Side-chain changes in an antibody Fv against a bacteriophage protein

The target was a bacteriophage protein from Burkholderia multivorans, or possibly one domain of it. Its modelled binding site combined strand residues near the N-terminus with one face of a helix and the loop that follows it.

Target sequence: MPRILAIGIYRVFITAIAVRHETGEVAGYVGRMRVTTRSEGGSAIDVAYLDSIRHANGASFDSELSACDYVEQLALARYDACSPAPSACARQPEV

Starting antibody Fv: VH: EVQLVQSGAEVKKPGESLKISCKGSGYTFSLHSVGWVRQMPGKGLEWMGYIFILVSTAMYSEKFKVQVTISADKSISTAYLQWSSLKASDTAMYYCARITRLSNRTYGLDVWGQGTLVTVSS VL: DIVMTQTPLSLSVTPGQPASISCRSSQSLVNVFGRNPLHWYLQKPGQSPQLLIYEASNRFSGVPDRFSGSGSGTDFTLKISRVEAEDVGVYYCMQYRRRPVTFGQGTKVEIK

Computed backbone of the complex, before any changes:
Amino acid sequence: MPRILAIGIYRVFITAIAVRHETGEVAGYVGRMRVTTRSEGGSAIDVAYLDSIRHANGASFDSELSACDYVEQLALARYDACSPAPSACARQPEV
Amino acid sequence: EVQLVQSGAEVKKPGESLKISCKGSGYTFSLHSVGWVRQMPGKGLEWMGYIFILVSTAMYSEKFKVQVTISADKSISTAYLQWSSLKASDTAMYYCARITRLSNRTYGLDVWGQGTLVTVSS
Amino acid sequence: DIVMTQTPLSLSVTPGQPASISCRSSQSLVNVFGRNPLHWYLQKPGQSPQLLIYEASNRFSGVPDRFSGSGSGTDFTLKISRVEAEDVGVYYCMQYRRRPVTFGQGTKVEIK
Repeated sequence: MPRILAIGIYRVFITAIAVRHETGEVAGYVGRMRVTTRSEGGSAIDVAYLDSIRHANGASFDSELSACDYVEQLALARYDACSPAPSACARQPEV
Repeated sequence: EVQLVQSGAEVKKPGESLKISCKGSGYTFSLHSVGWVRQMPGKGLEWMGYIFILVSTAMYSEKFKVQVTISADKSISTAYLQWSSLKASDTAMYYCARITRLSNRTYGLDVWGQGTLVTVSS
Repeated sequence: DIVMTQTPLSLSVTPGQPASISCRSSQSLVNVFGRNPLHWYLQKPGQSPQLLIYEASNRFSGVPDRFSGSGSGTDFTLKISRVEAEDVGVYYCMQYRRRPVTFGQGTKVEIK
């Protein structure tokens, strides 16, 4: 289940994605983050989407929980500072 | 069981350096941020800044960003507040506090350290 | 910065009587989910602050039900239905809506 958090002026959706061996067994987990805000009319506006989030050293996570915990701290560090100017906090897409 | 234990009171002279500590126990230290709050004698609470330990990122209120350094050592579950050159106006009680998710919709300070009294005088 | 303004700054209460503390923010605290990250803390004499109410109206674990919080947007209220001797101290509101985190000036509650 995704974590859905309020961080700064944003809604942040956090999930973990299994990375699998060719055998189908789980090799590890990577994080995923979708960041939205609300328009004046109440519609969701996509601000950022980050996929395949790993540890700073490039390693995957041992569990869904550890992946989501890392992504949550990353989201707090990145987006909690972006009030009240959402456009000023938009980043170029990261691959 | 969750506790934050701060280093003891300090008496210093202007110009001296100081590093005070805040050790967390009873929880996974790196999964929370730690904030620092100043209380000058007879005054209210002032936010200084915080550190997101897992991603090693510190954030400061503008008033304090050139005055102090906030850091952490994950291996010993300890956050730090340090000055390179103390002033008499730094005399205050300094609290650390754990920032946690109180709901999926908000964060806040749920556990506070006991405080470290720093006295800076000639 | 969001300025948090508390009134009154001092309150002297007879034991068993109600108390009410107001906190106003210079900007709306409503977040994207319609919640208010406005929290109330009590600092008892000689102690560090402790969380009482989070998100405007939720009592934190272990907080007696004589404490209640209300409000939304810019106006918030903490009420103590019957003040007890252990309730003495300084009450602070705090917003966690926008950086930097800011506190009200504090309201000192004393027993007559």

Residues are numbered sequentially along each chain, without an antibody numbering scheme. All structures, and every verdict on whether a mutation strengthened, weakened or preserved binding, came from computation rather than measurement. Each step began from the running best, initially the starting Fv, and its mutations were carried forward only if the variant ranked higher.

The first step was light-chain R98Y, at a CDR-L3 arginine that rested against target Pro84. Predicted affinity held level. The tyrosine found no lasting contact, which suggested that the Pro84 contact was dispensable.

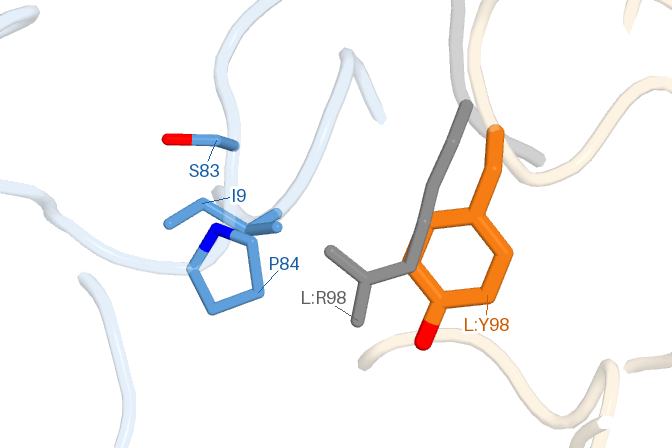
Light-chain R98Y near target Ile9, Ser83 and Pro84, with the old side chain gray, the new one orange and target residues blue. In every panel, a dashed line is a polar contact in that particular model; the text counts only contacts that most of the models share.

Light-chain N31M replaced a CDR-L1 asparagine that only grazed target Ala6. Predicted affinity was essentially unchanged. The methionine lay against target Gly8 and Ile9, and the pose shifted. Nearby light-chain residues gained some contacts and lost others, including the backbone hydrogen bond from Val32 to target Arg11, so the effects may have cancelled.

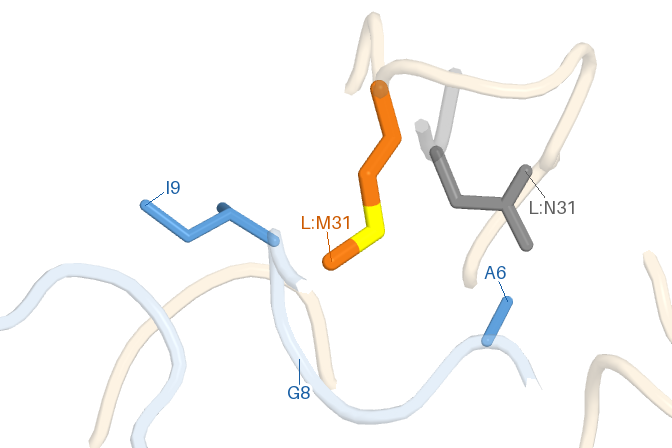
Light-chain N31M beside target Ala6, Gly8 and Ile9.

The next step paired heavy-chain Y107I with light-chain R98Y. Tyr107, in CDR-H3, hydrogen-bonded to target Glu72 and leaned on Leu76, while Arg98 met target Pro84. Predicted affinity fell sharply, and no reliable binding pose emerged. Since R98Y alone had been neutral, the likely cause was the loss of Tyr107, whose ring and hydroxyl isoleucine lacks.

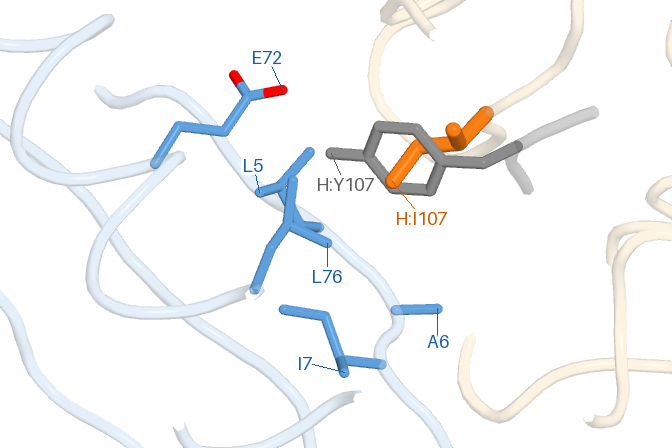
Heavy-chain Y107I with target Leu5, Ala6, Ile7, Glu72 and Leu76.

Heavy-chain R101A shortened a CDR-H3 arginine that formed a salt bridge with target Glu72, touched Leu5 and lay near the like charge of Arg3. The modelled interface deteriorated severely, leaving the Fv's placement uncertain. The salt bridge and packing apparently outweighed any repulsion.

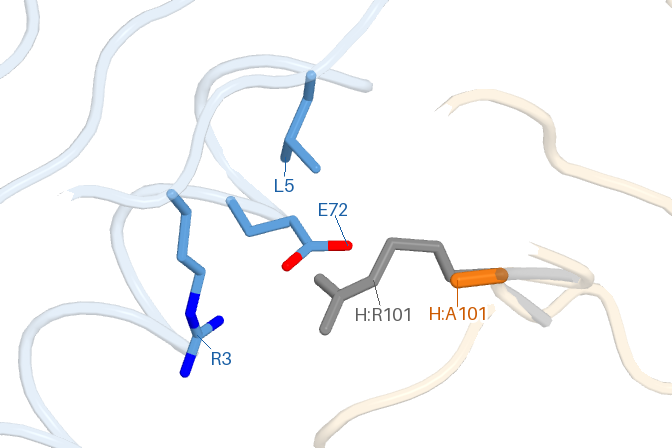
Heavy-chain R101A, laid onto the earlier design's pose, with target Arg3, Leu5 and Glu72.

In CDR-H2, heavy-chain V55T altered a valine seated against Tyr70 and Gln73 of the target helix. Predicted affinity decreased greatly, and the complex could not be modelled with confidence. Threonine is about the size of valine but has a hydroxyl in place of a methyl, so this patch probably required a nonpolar partner.

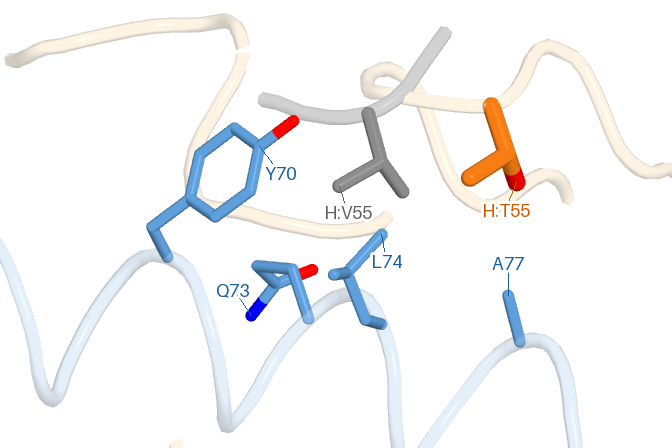
Heavy-chain V55T facing target Tyr70, Gln73, Leu74 and Ala77.

Light-chain R97L removed a CDR-L3 arginine that hydrogen-bonded to the backbone of target Gly8. Predicted affinity rose, and the variant became the running best. Leu97 settled against target Ile9, as did its light-chain neighbour Arg98. Covering that hydrophobic side chain was plausibly worth more than a hydrogen bond that water could also supply.

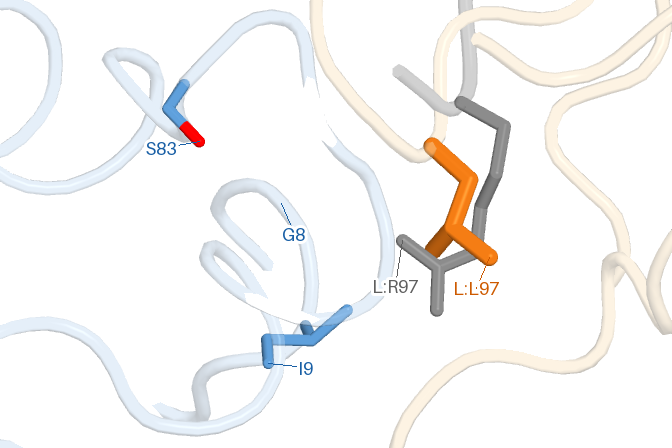
Light-chain R97L with target Gly8, Ile9 and Ser83.

Heavy-chain V55T was then combined with heavy-chain Y107N. Val55 now touched target Leu74 as well as Tyr70 and Gln73, and Tyr107 still engaged target Glu72 and Leu76. Predicted affinity fell steeply, with no trustworthy pose. V55T had been damaging by itself, so the asparagine's share could not be separated.

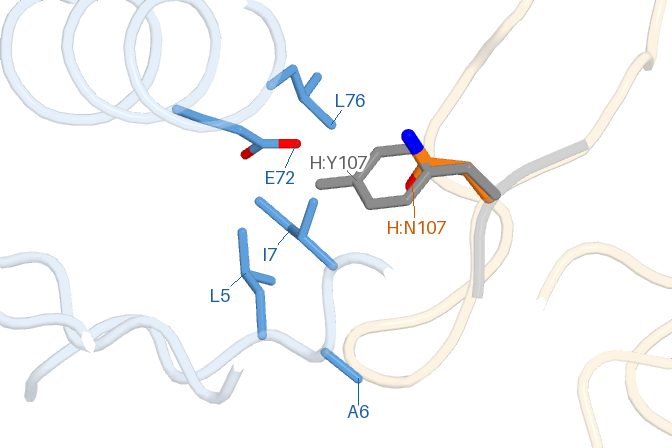
Heavy-chain Y107N near target Leu5, Ala6, Ile7, Glu72 and Leu76.

Light-chain Y96I changed a CDR-L3 tyrosine that just brushed target Asp80. The modelled interface was neither better nor worse. The isoleucine made no persistent contact, although light-chain Arg99 gained a salt bridge to Asp80. The ring seemed to contribute little.

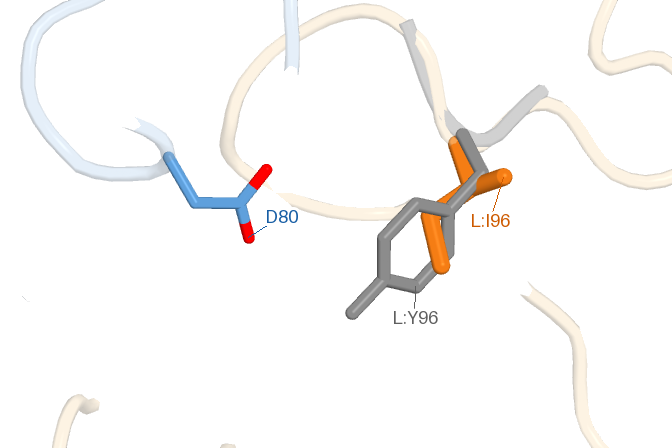
Light-chain Y96I beside target Asp80.

Light-chain Q27I and R99L came together. Gln27, in CDR-L1, had no regular partner, whereas Arg99, in CDR-L3, hydrogen-bonded to the backbone of target Leu76 and lay along Asp80 and Ala81. A large decrease in predicted affinity followed, and the pose became unreliable. Losing a positive, hydrogen-bonding side chain beside an aspartate was the likelier cause, but neither mutation was tested alone.

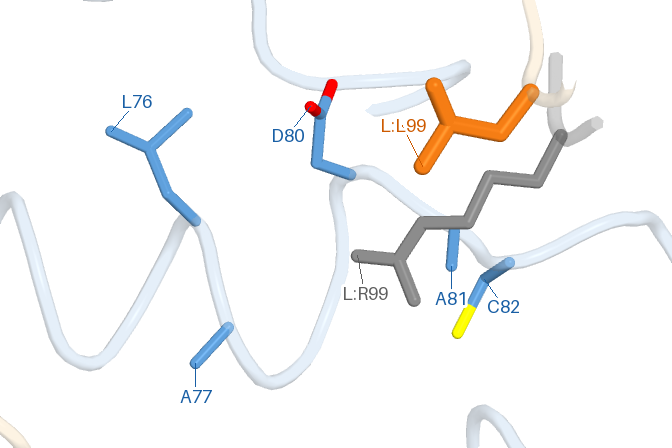
Light-chain R99L with target Leu76, Ala77, Asp80 and Ala81.

Another step joined heavy-chain L54V to light-chain F33Y. Leu54, in CDR-H2, contacted target Tyr70 and Gln73, and Phe33, in CDR-L1, covered target Ile4, Leu5, Ala6 and Arg11. The modelled interface deteriorated. Both new residues kept those partners, and the tyrosine added a hydrogen bond to the Leu5 backbone. However, heavy-chain Val55 lost target Gln73, and heavy-chain Asn104 lost its contact with target Leu5 and its backbone hydrogen bond to Ala6. These indirect losses may explain the decline, which could not be assigned to either mutation.

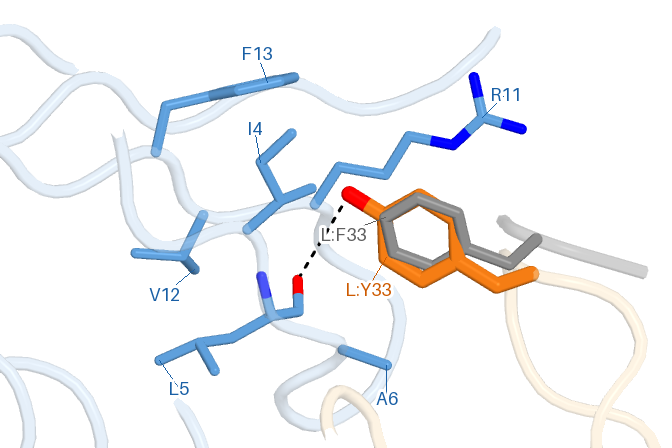
Light-chain F33Y among target Ile4, Leu5, Ala6 and Arg11.

Heavy-chain F52R and R101N replaced a CDR-H2 phenylalanine lying on target Leu76 and Ala77 and the arginine paired with target Glu72. Predicted affinity fell far below that of the running best, and no dependable pose was found. Putting a charge on a nonpolar patch and removing a salt bridge could each have done harm.

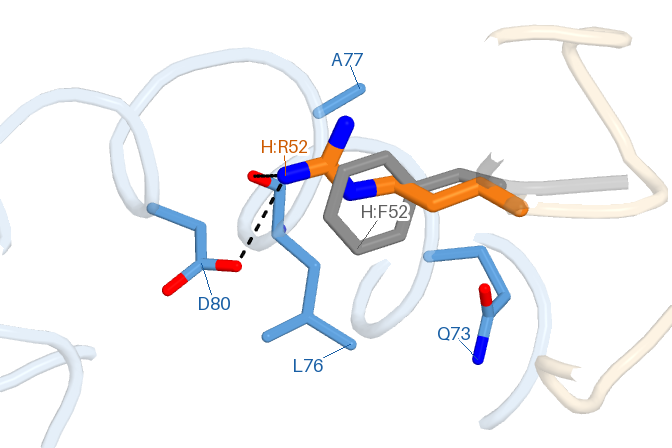
Heavy-chain F52R facing target Gln73, Leu76, Ala77 and Asp80.

Heavy-chain V55M changed the valine that touched target Tyr70, Gln73 and Leu74. Predicted affinity increased, and the mutation joined light-chain R97L in the running best. Methionine kept those contacts and reached target Ala77, probably because a longer, flexible nonpolar side chain fitted the helix face more fully. Target Asp80 gained a contact with heavy-chain Phe52 and a salt bridge with light-chain Arg99, and heavy-chain Arg101 packed against target Glu72. In exchange, heavy-chain Thr57 left Ala77, and light-chain Leu97 and Arg98 drew away from target Ile9.

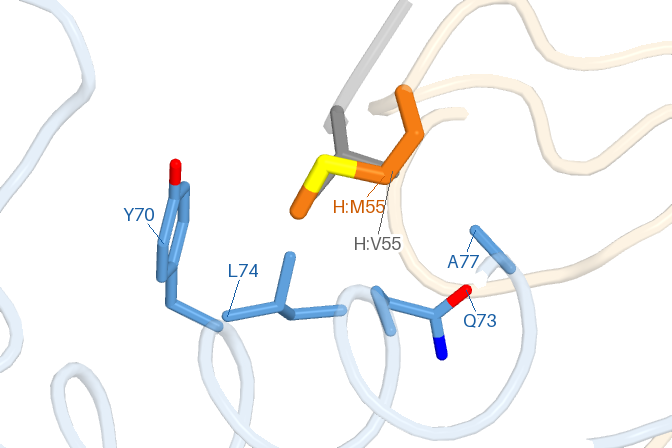
Heavy-chain V55M with target Tyr70, Gln73, Leu74 and Ala77.

Heavy-chain L31K altered a CDR-H1 leucine that sat against target Asp69 and hydrogen-bonded through its backbone to Gln73. Predicted affinity decreased sharply. Yet the lysine retained both interactions and added a salt bridge to Asp69, so the contacts did not explain the result.

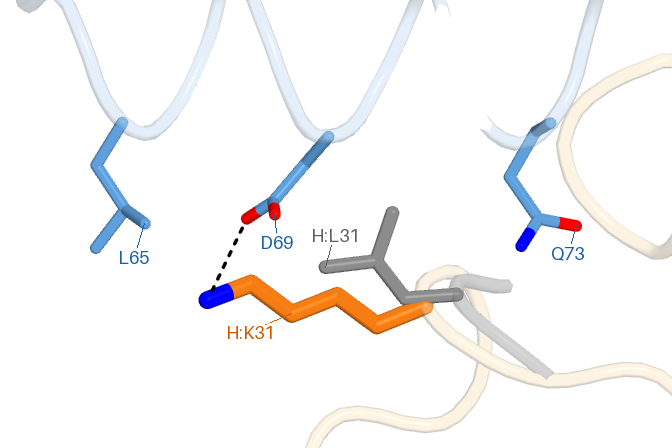
Heavy-chain L31K near target Leu65, Asp69 and Gln73.

Heavy-chain M55D replaced the methionine spanning target Tyr70, Gln73, Leu74 and Ala77. The modelled interface deteriorated drastically, and no credible pose remained. Burying a short, charged side chain there was presumably costly, in keeping with the result for polar threonine.

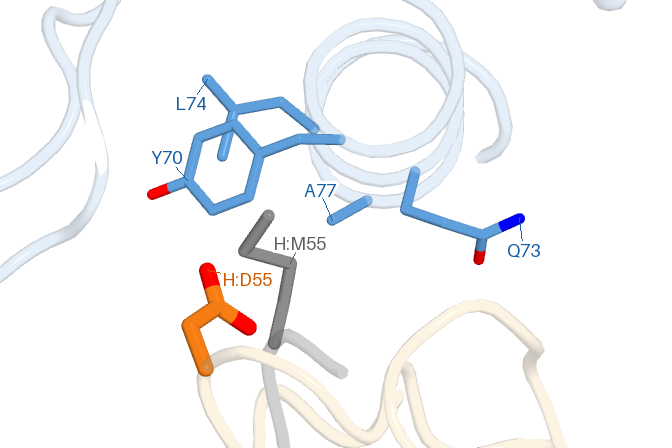
Heavy-chain M55D opposite target Tyr70, Gln73, Leu74 and Ala77.

Heavy-chain R105S was tried with light-chain R98Y. Arg105, in CDR-H3, hydrogen-bonded to the backbone of target Ile4, and Arg98 now only skimmed target Ile9 and Pro84. Predicted affinity rose, and both mutations entered the running best. Ser105 lightly touched target Ala6, Tyr98 rested on target Ser83, and heavy-chain Asn104 lost its contact with target Leu5. Shedding positive charge near a strand bearing target Arg3 may have helped. R98Y had been neutral alone, but in an earlier design, so neither mutation could take sole credit.

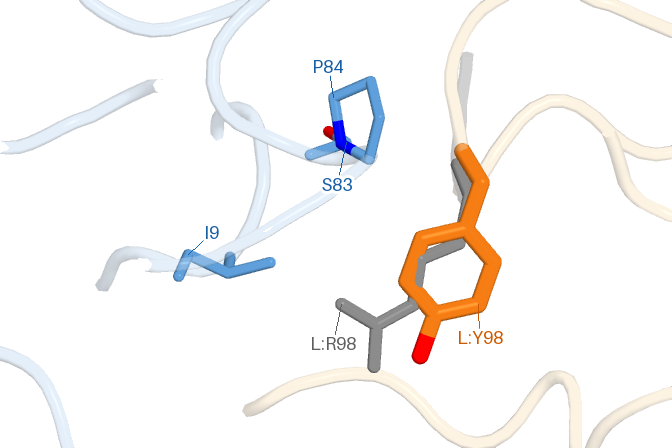
Light-chain R98Y alongside target Ile9, Ser83 and Pro84.

Heavy-chain S30N changed a CDR-H1 serine in marginal contact with target Gln73. Predicted affinity stayed about the same. The asparagine touched Gln73 just as faintly, as might be expected at the rim of an interface.

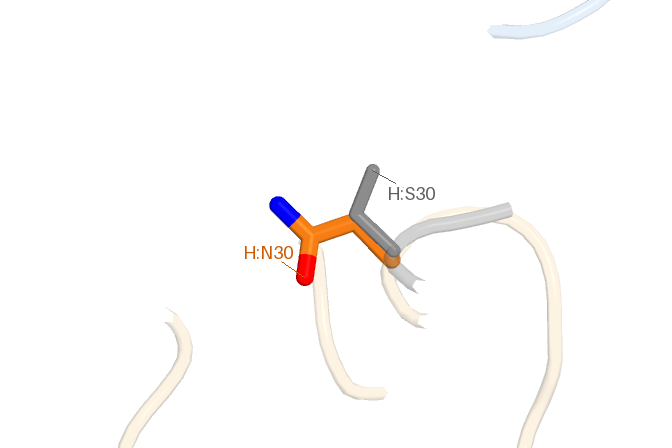
Heavy-chain S30N, with no target residue close enough to be drawn.

Light-chain Y98F took the hydroxyl from the tyrosine resting on target Ser83. There was no appreciable change in predicted affinity. The phenylalanine held no stable contact, implying that the Ser83 contact mattered little.

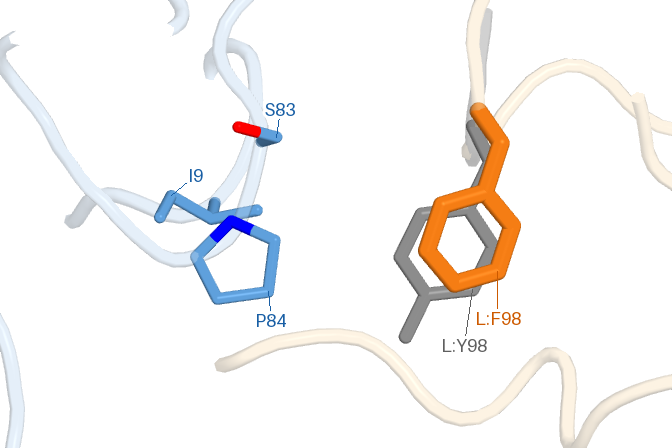
Light-chain Y98F near target Ile9, Ser83 and Pro84.

Heavy-chain N104S replaced a CDR-H3 asparagine whose backbone hydrogen-bonded to that of target Ala6. The modelled interface held steady. Serine preserved the bond, probably because it involved only main-chain atoms.

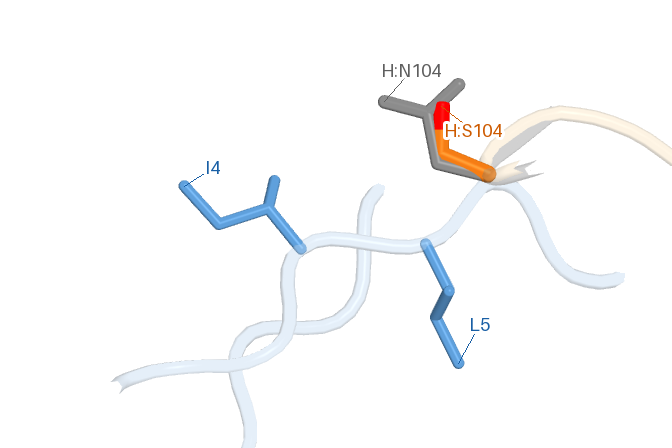
Heavy-chain N104S beside target Ile4 and Leu5.

The best design overall carried heavy-chain V55M and R105S with light-chain R97L and R98Y. Its predicted affinity was far above that of the start, and its interface was modelled with confidence.

Final sequence: VH: EVQLVQSGAEVKKPGESLKISCKGSGYTFSLHSVGWVRQMPGKGLEWMGYIFILMSTAMYSEKFKVQVTISADKSISTAYLQWSSLKASDTAMYYCARITRLSNSTYGLDVWGQGTLVTVSS VL: DIVMTQTPLSLSVTPGQPASISCRSSQSLVNVFGRNPLHWYLQKPGQSPQLLIYEASNRFSGVPDRFSGSGSGTDFTLKISRVEAEDVGVYYCMQYLYRPVTFGQGTKVEIK

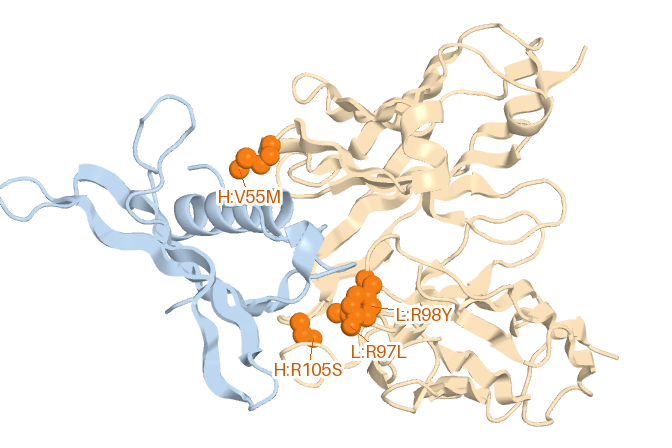
The whole final complex, with the target pale blue, the binder pale orange and side chains that differ from the start as orange spheres.

The predictions favored a binder that covered the target helix with nonpolar side chains and met its acidic residues with complementary partners. Heavy-chain position 55 gave the clearest lesson: methionine surpassed valine, while threonine and aspartate were strongly disfavored. The heavy chain also did best with Arg101 and Tyr107 facing target Glu72, and with leucine rather than lysine at position 31. Heavy-chain Phe52 and Leu54 on the helix, light-chain Phe33 on the strand and light-chain Arg99 at target Asp80 appeared worth keeping, although each was changed only alongside another mutation. Leucine was preferred to arginine at light-chain position 97, and serine at heavy-chain position 105 was favored in company with light-chain Tyr98.

Heavy-chain positions 30 and 104 and light-chain positions 31, 96 and 98 tolerated the single substitutions tried. In these models, the things to avoid were polar or charged groups on the nonpolar helix patch, loss of the side chains engaging target Glu72, and the assumption that an added hydrogen bond or salt bridge must raise predicted affinity.